# Antibody Fv variants against the carrier domain of nonribosomal peptide synthetase 1

The target is the carrier domain of nonribosomal peptide synthetase 1 from Ajellomyces capsulatus. The site spans helices and adjoining loops, where aromatic side chains lie beside acidic ones.

Target sequence: EPQSERERQLAHLWKCLFGAEAEIDVQSNFFDLGGDSLMAMKLVAAARAENLLTSVADIFRHPTLAELAITLKHSD

Starting Fv: VH: QVQLVQSGAEVKKPGASVKVSCKASGYTFTDAFMHWVRQAPGQGLEWMGRILPYNGDTKYAPRLQDRVTMTRDTSTSTVYMELSSLRSEDTAVYYCARQPIMGLGSGGSLDYWGQGTTVTVSS VL: DVVMTQSPLSLPVTLGQPASISCKSSQSLVLGNGDILLNWFQQRPGQSPRRLIYKASIRDSGVPDRFSGSGSGTDFTLKISRVEAEDVGVYYCMQSVKQPRTFGQGTRLEIK

Backbone model:
Amino acid sequence: EPQSERERQLAHLWKCLFGAEAEIDVQSNFFDLGGDSLMAMKLVAAARAENLLTSVADIFRHPTLAELAITLKHSD
Amino acid sequence: QVQLVQSGAEVKKPGASVKVSCKASGYTFTDAFMHWVRQAPGQGLEWMGRILPYNGDTKYAPRLQDRVTMTRDTSTSTVYMELSSLRSEDTAVYYCARQPIMGLGSGGSLDYWGQGTTVTVSS
Amino acid sequence: DVVMTQSPLSLPVTLGQPASISCKSSQSLVLGNGDILLNWFQQRPGQSPRRLIYKASIRDSGVPDRFSGSGSGTDFTLKISRVEAEDVGVYYCMQSVKQPRTFGQGTRLEIK
Repeated sequence: EPQSERERQLAHLWKCLFGAEAEIDVQSNFFDLGGDSLMAMKLVAAARAENLLTSVADIFRHPTLAELAITLKHSD
Repeated sequence: QVQLVQSGAEVKKPGASVKVSCKASGYTFTDAFMHWVRQAPGQGLEWMGRILPYNGDTKYAPRLQDRVTMTRDTSTSTVYMELSSLRSEDTAVYYCARQPIMGLGSGGSLDYWGQGTTVTVSS
Repeated sequence: DVVMTQSPLSLPVTLGQPASISCKSSQSLVLGNGDILLNWFQQRPGQSPRRLIYKASIRDSGVPDRFSGSGSGTDFTLKISRVEAEDVGVYYCMQSVKQPRTFGQGTRLEIK
């Protein structure tokens, strides 16, 4: 279960990309769910639309929900 | 040109371990997952697990997780799969296969495969 | 685990005639963005698997255009418009939506 606000925001974005029926928990790995580099670029764009900053490099380096959530920064 | 070259055939006794190598070339080694898939004689394909060479992160098939270990050596662009406590049913051809992360998206597919390593377990 | 079921398991075909292989999954392979994560591999006798098709319908580089993939949801098909001698082998479907990756049982294509 996503526990922090950042984990909940990120889980929402992942469900949009992978599908509403996706079972996503804090240990879910972006690439194990079928994510790829194109989908990572879409996640970066979707996050930015919600004022969350990440990058393809961050997704690659921190591919689980919990890991990536720690790296997220809020844009103003 | 992507190439995955595996170590040679092995003959082992029950209870022993085997370590199979897969040397990658033609791409940035740390920019892709490496998977291991095996095929018993006359049978289909069974996924064993995968490793991310970038940081060594692994995930193994539940049936095998107590006996399989995957490691990598980034200086030689080589992934290793070690299977312990061998049984006759572990007789199979073992393949490494690449899941690209960078470049054109393939949705977690396995685009290049090694030539296979035959492991025979017999008493 | 996602169960992948192929039919037929054995497919004798006359040279030059079409062939069709079915693969069904126990759950949808369609992601929220519309990607369909179904893959097809060919394994010629004595060789390692070779990817033919990914994302259900995208032919891999170097794969002849007589191979085509179709389907969505849980129902998928690989077609060979005109079977040639070099097409003999075993064909596998694989899902890439979940770990463990799972394969169909394989379809052995043979020339009559």

Numbering is sequential along each chain and follows no antibody scheme. Binder residues carry a VH or VL prefix, and unprefixed residues belong to the target. All structures and outcomes here are computational predictions, assessed at the interface rather than measured.

In the starting complex, VH covers target F31, F60 and R61, while CDR-L1 meets L17 and F18. VH R50 and VH K59 form salt bridges with D32, VL K55 pairs with D36, and the CDR-H3 backbone hydrogen-bonds to D36 and S37. Each trial mutates the best design so far, the incumbent, and is compared with it.

## Trial 1: VH G108N

Asparagine replaces a CDR-H3 glycine that grazes target G34 and G35. Predicted affinity decreases, and the starting design remains the incumbent. The variant cannot be placed reliably on the target, so its contacts are unknown. There may be too little room for a side chain, or the loop may need glycine's backbone freedom.

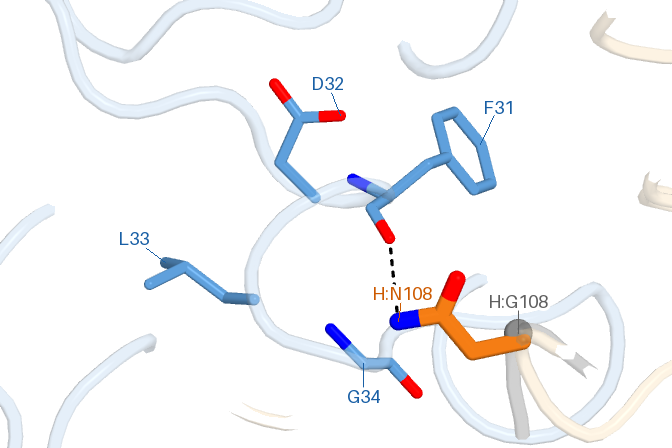
VH G108N is shown near target F31, D32, L33 and G34, with the old side chain gray, the new one orange and target residues blue. In every panel, a dashed line is a polar contact in that particular model; only those that persist from model to model count as bonds in the text.

## Trial 2: VH F33I

VH F33 in CDR-H1, which rests against target F31, becomes isoleucine. The variant outperforms the incumbent in silico by a wide margin, and the mutation is carried forward. Isoleucine keeps the F31 contact, and VL L31 now reaches M39. A smaller, branched side chain probably fits beside the target's ring better than another ring does, letting the Fv settle more snugly.

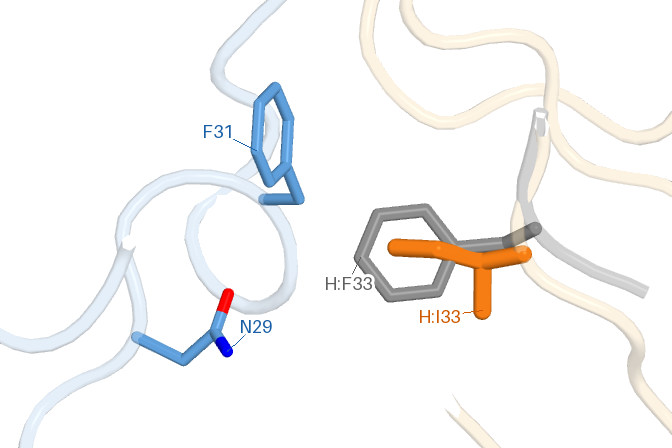
VH F33I is shown with target N29 and F31.

## Trial 3: VH Y54L

In the incumbent, this CDR-H2 tyrosine lies against target R61. With leucine there, the Fv is less likely to bind, by the model, so tyrosine stays. Leucine only brushes F60 and R61. Elsewhere, VH G107 loses its hydrogen bond to D36, VL L37 leaves G34, and VL D35 moves away from D36. The flat ring likely offers arginine a broader surface and helps steady the rest of the interface.

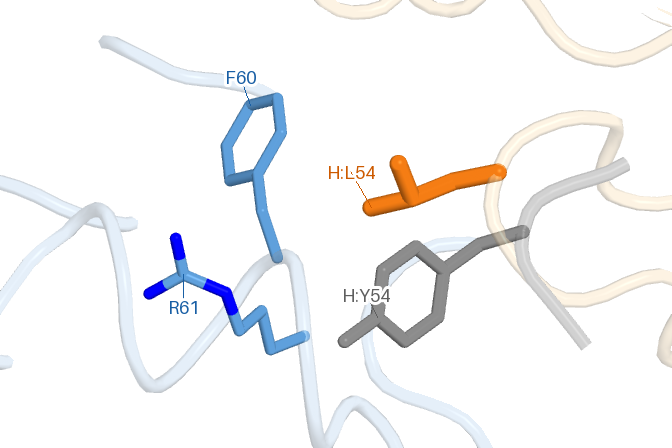
VH Y54L appears beside target F60 and R61.

## Trial 4: VH L104G and VL D35Y

Glycine replaces VH L104, a CDR-H3 residue in faint contact with target S37. Tyrosine replaces VL D35 in CDR-L1, whose negative charge sits near that of D36. The pair is predicted to be damaging, and neither mutation is kept.

The glycine skims D36 and L38, and the tyrosine finds no lasting partner. Backbone hydrogen bonding to D36 moves from VH S106 and VH G107 to VH G105. VL N33 loses its bond to L17, while VL K98 gains a salt bridge with E23. A looser CDR-H3 could explain the rearrangement, but the mutations' effects cannot be separated.

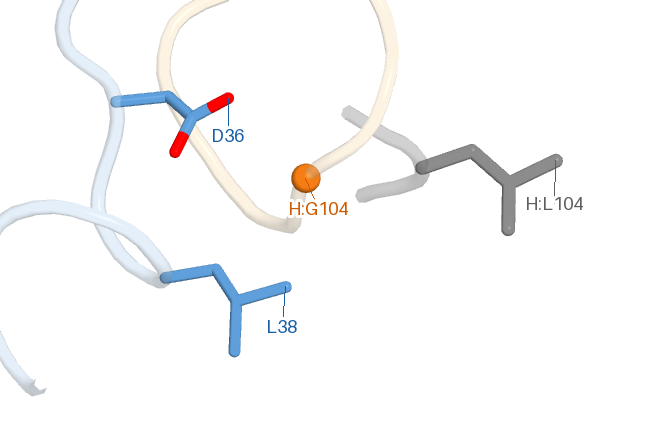
VH L104G is shown with target D36 and L38, with the old binder laid onto the new pose.

## Trial 5: VH I101V and VL I58N

VH I101 in CDR-H3, which touches target F31 and F60, is shortened to valine. VL I58 in CDR-L2, which makes no consistent target contact, becomes asparagine. Predicted affinity increases, and both mutations enter the incumbent. Valine retains F31 but gives up F60, the asparagine stays off the target, and VL L31 loses M39. These contacts do not explain the gain, and neither mutation can be credited alone.

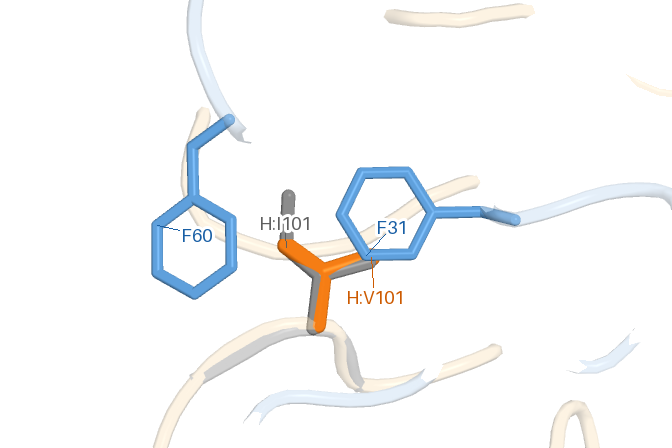
VH I101V is drawn with target F31 and F60.

## Trial 6: VL D35N and VL I36T

In CDR-L1, VL D35, near the similarly charged target D36, becomes asparagine. Its neighbor VL I36, which has no regular target partner, becomes threonine. The variant underperforms badly in silico and is set aside.

Neither new residue engages the target, and the Fv shifts position. VH L52 gains contact with P63, VH Y54 with F60, and the VH V101 backbone with that of S37. However, VH S106 and VH G107 release D36, and VL L31 leaves F18. The pair may disturb the shape of CDR-L1 and, through it, the seating of the Fv.

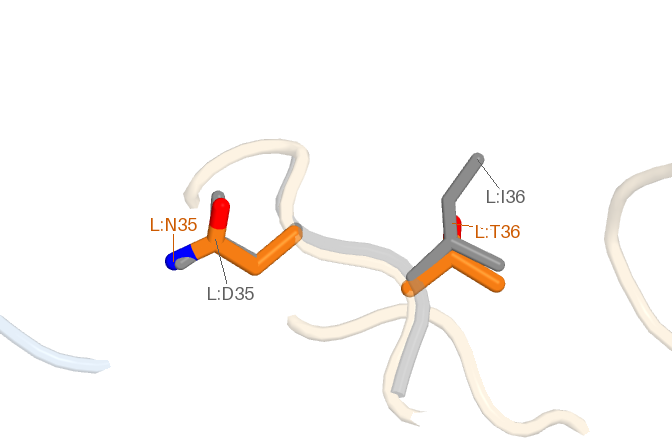
VL D35N and VL I36T are shown with the old binder laid onto the new pose and no target residue near enough to draw.

## Trial 7: VH L104K

Lysine takes the place of the CDR-H3 leucine that grazes target S37. The mutation is predicted to be tolerated, with no clear gain, so leucine stays. Lysine makes the same marginal contact, suggesting that this side chain points mostly toward solvent.

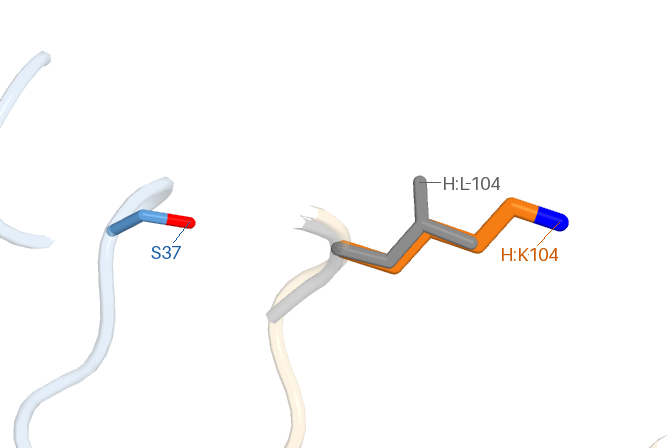
VH L104K appears next to target S37.

## Trial 8: VH Q99L

VH Q99 in CDR-H3 hydrogen-bonds to the backbone of target F31. When it becomes leucine, predicted affinity decreases sharply, and the incumbent stands. Leucine makes no persistent target contact. It is similar in size to glutamine but lacks the amide, so the lost hydrogen bond is the likely cause.

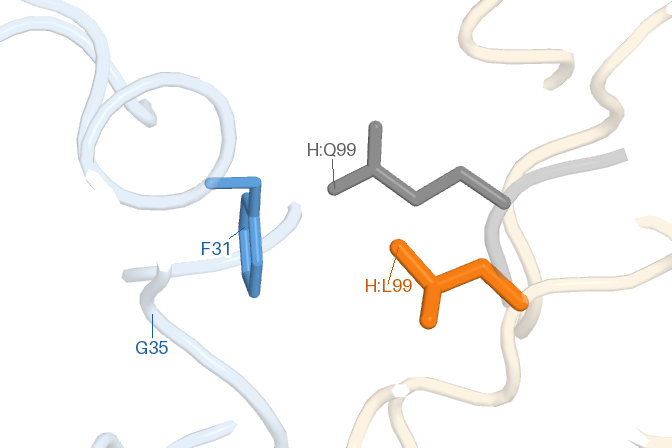
VH Q99L is shown with target F31 and G35.

## Trial 9: VL Q99L

VL Q99 in CDR-L3 both hydrogen-bonds to target D32 and lies against it. Leucine here is predicted to be advantageous and joins the incumbent. It keeps the close contact with D32 without the hydrogen bond. Since VH R50 and VH K59 already pair with that carboxylate, a nonpolar neighbor may serve better than another polar partner, perhaps by shielding the salt bridges from water.

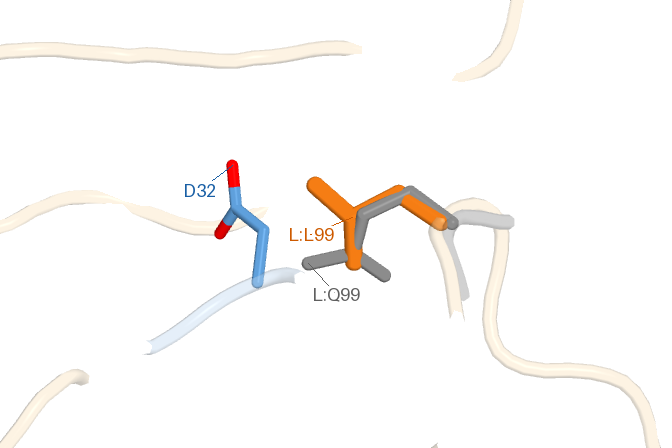
VL Q99L is drawn beside target D32.

## Trial 10: VH L52F

Phenylalanine replaces a CDR-H2 leucine that just reaches target N29 and P63. Predicted affinity is essentially unchanged, and the mutation is not kept. The ring sits against N29, F31 and P63, so there is room for it, but the contacts do not show why the added surface brings no benefit.

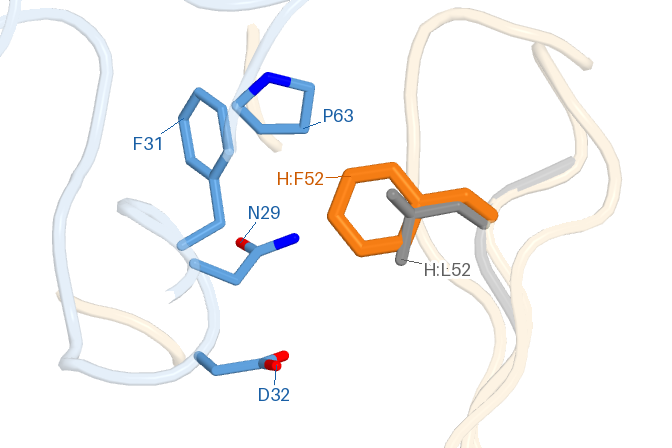
VH L52F is shown among target N29, F31, D32 and P63.

## Trial 11: VH R50N

The CDR-H2 arginine that forms a salt bridge with target D32 becomes asparagine. This variant underperforms in silico, so arginine is retained. Asparagine still hydrogen-bonds to D32, but a short, neutral amide probably cannot replace the attraction between opposite charges.

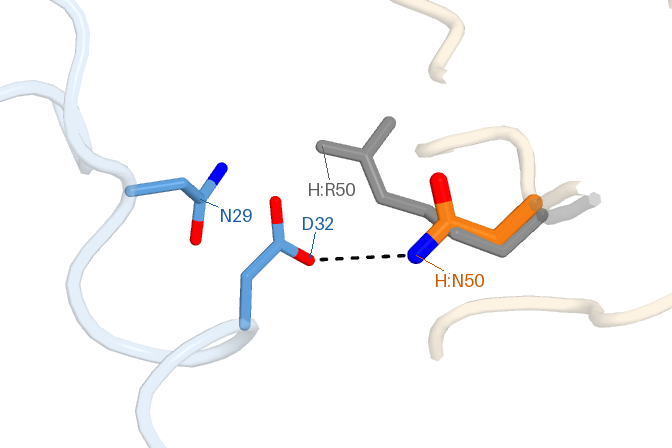
VH R50N appears with target N29 and D32.

## Trial 12: VL D35N

The CDR-L1 aspartate near target D36 becomes asparagine, this time alone. By the model, the variant is about as likely to bind as the incumbent, which stays. Asparagine lightly touches D36 and M39, and removing the charge repulsion seems to matter little. The loss in trial 6 therefore probably involves VL I36T, alone or in combination, although the incumbent has since acquired VL Q99L.

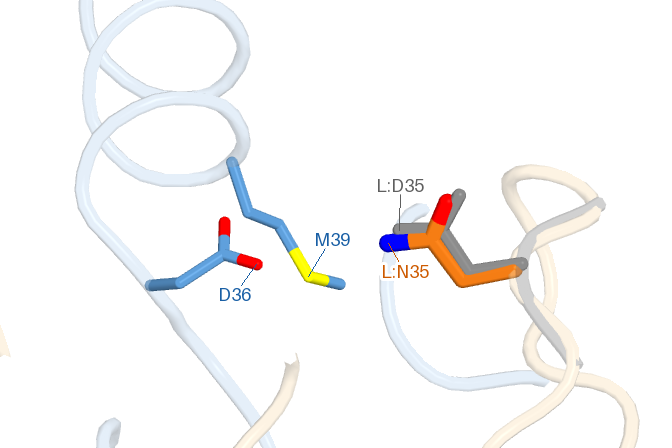
VL D35N is shown near target D36 and M39.

## Trial 13: VL L99Y

Tyrosine replaces the CDR-L3 leucine lying against target D32. The mutation is predicted to be severely damaging and is dropped. No dependable arrangement of the complex emerges. Both glutamine and leucine fit here, so the bulky, rigid ring likely exceeds the available space.

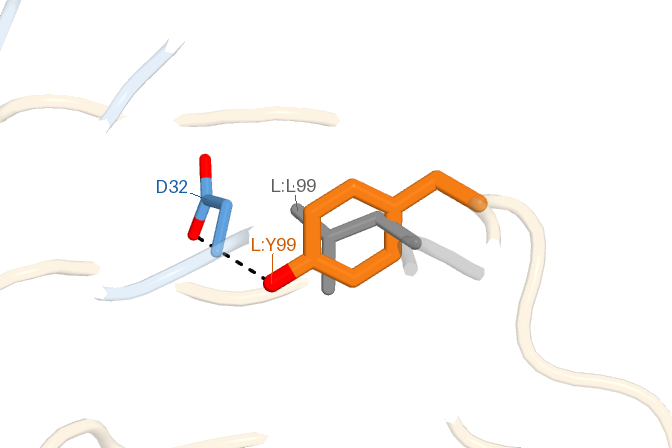
VL L99Y is drawn with target D32.

## Trial 14: VH R50E and VH Q99G

Glutamate replaces VH R50, a salt-bridge partner of target D32, and glycine replaces VH Q99, which bonds to the F31 backbone. The Fv is far less likely to bind, by the model, and the incumbent holds. The variant's placement is too uncertain to assign contacts. Glutamate would be expected to repel D32, and glycine has no side chain to reach F31. Both ideas agree with trials 8 and 11, but each mutation's share is unknown.

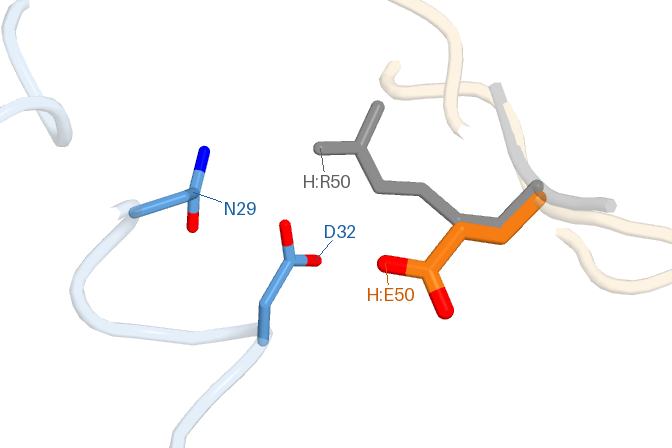
VH R50E is shown with target N29 and D32, with the variant laid onto the earlier design's pose.

## Trial 15: VL N33M

VL N33 in CDR-L1, whose backbone hydrogen-bonds to that of target L17, becomes methionine. The variant performs on a par with the incumbent in silico and is not adopted. The backbone bond survives, and methionine adds contact with L17 and K42. The main chain appears to matter more here than the side chain.

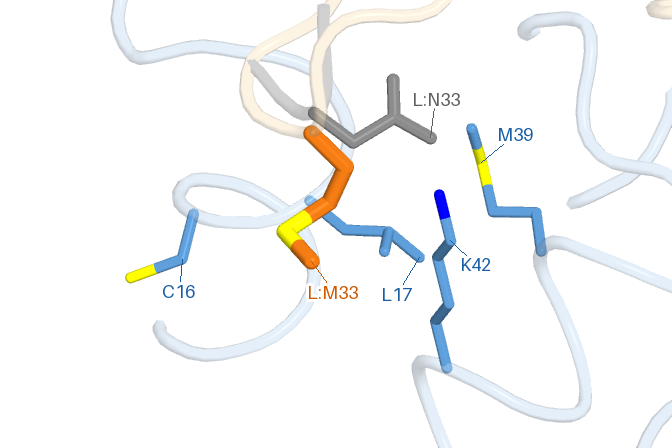
VL N33M appears with target C16, L17, M39 and K42.

## The final design

The best design is the incumbent from trial 9, carrying VH F33I, VH I101V, VL I58N and VL Q99L. It far outperforms the starting Fv in silico, and its interface is predicted with confidence.

Final Fv: VH: QVQLVQSGAEVKKPGASVKVSCKASGYTFTDAIMHWVRQAPGQGLEWMGRILPYNGDTKYAPRLQDRVTMTRDTSTSTVYMELSSLRSEDTAVYYCARQPVMGLGSGGSLDYWGQGTTVTVSS VL: DVVMTQSPLSLPVTLGQPASISCKSSQSLVLGNGDILLNWFQQRPGQSPRRLIYKASNRDSGVPDRFSGSGSGTDFTLKISRVEAEDVGVYYCMQSVKLPRTFGQGTRLEIK

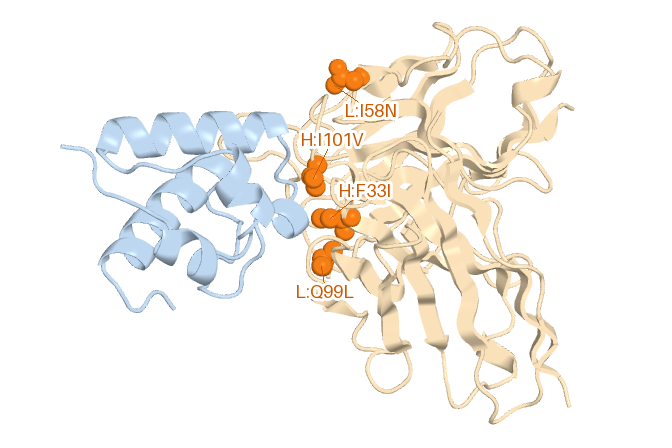
The whole final complex is shown with the target pale blue, the binder pale orange and the side chains that differ from the start as orange spheres.

## What this target wants from a binder

Around target F31, the predictions favor compact hydrophobic side chains and a polar anchor. VH I33 is strongly preferred to phenylalanine, and VH Q99 supplies an amide for the F31 backbone. VH V101 also fits, though its benefit is seen only together with VL N58. Nearby, VH M102 covers F60, and R61 is better served by aromatic VH Y54 than by leucine.

At D32, they favor positive charge beside a medium-sized nonpolar residue, as VH R50 and VL L99 provide. VH K59 also pairs with D32, VL R101 bonds to the F31 and D32 backbone, and VL K55 pairs with D36, though no trial tests those positions.

Much of the remaining interface uses the binder's backbone: VH G103, VH S106 and VH G107 hold D36 and S37, while VL G32 and VL N33 hold L17 and F18. Variants that lose the existing backbone bonds to D36 all have lower predicted affinity, so these loop shapes seem worth preserving.

The predictions argue against removing the charge of VH R50 or the amide of VH Q99, putting tyrosine in place of VL L99, or replacing VH G108 with asparagine. They also suggest caution at VL I36, even though it lies off the target. Extra contact from VH L52F or VL N33M, and charge changes from VH L104K or VL D35N, are tolerated but bring no predicted gain.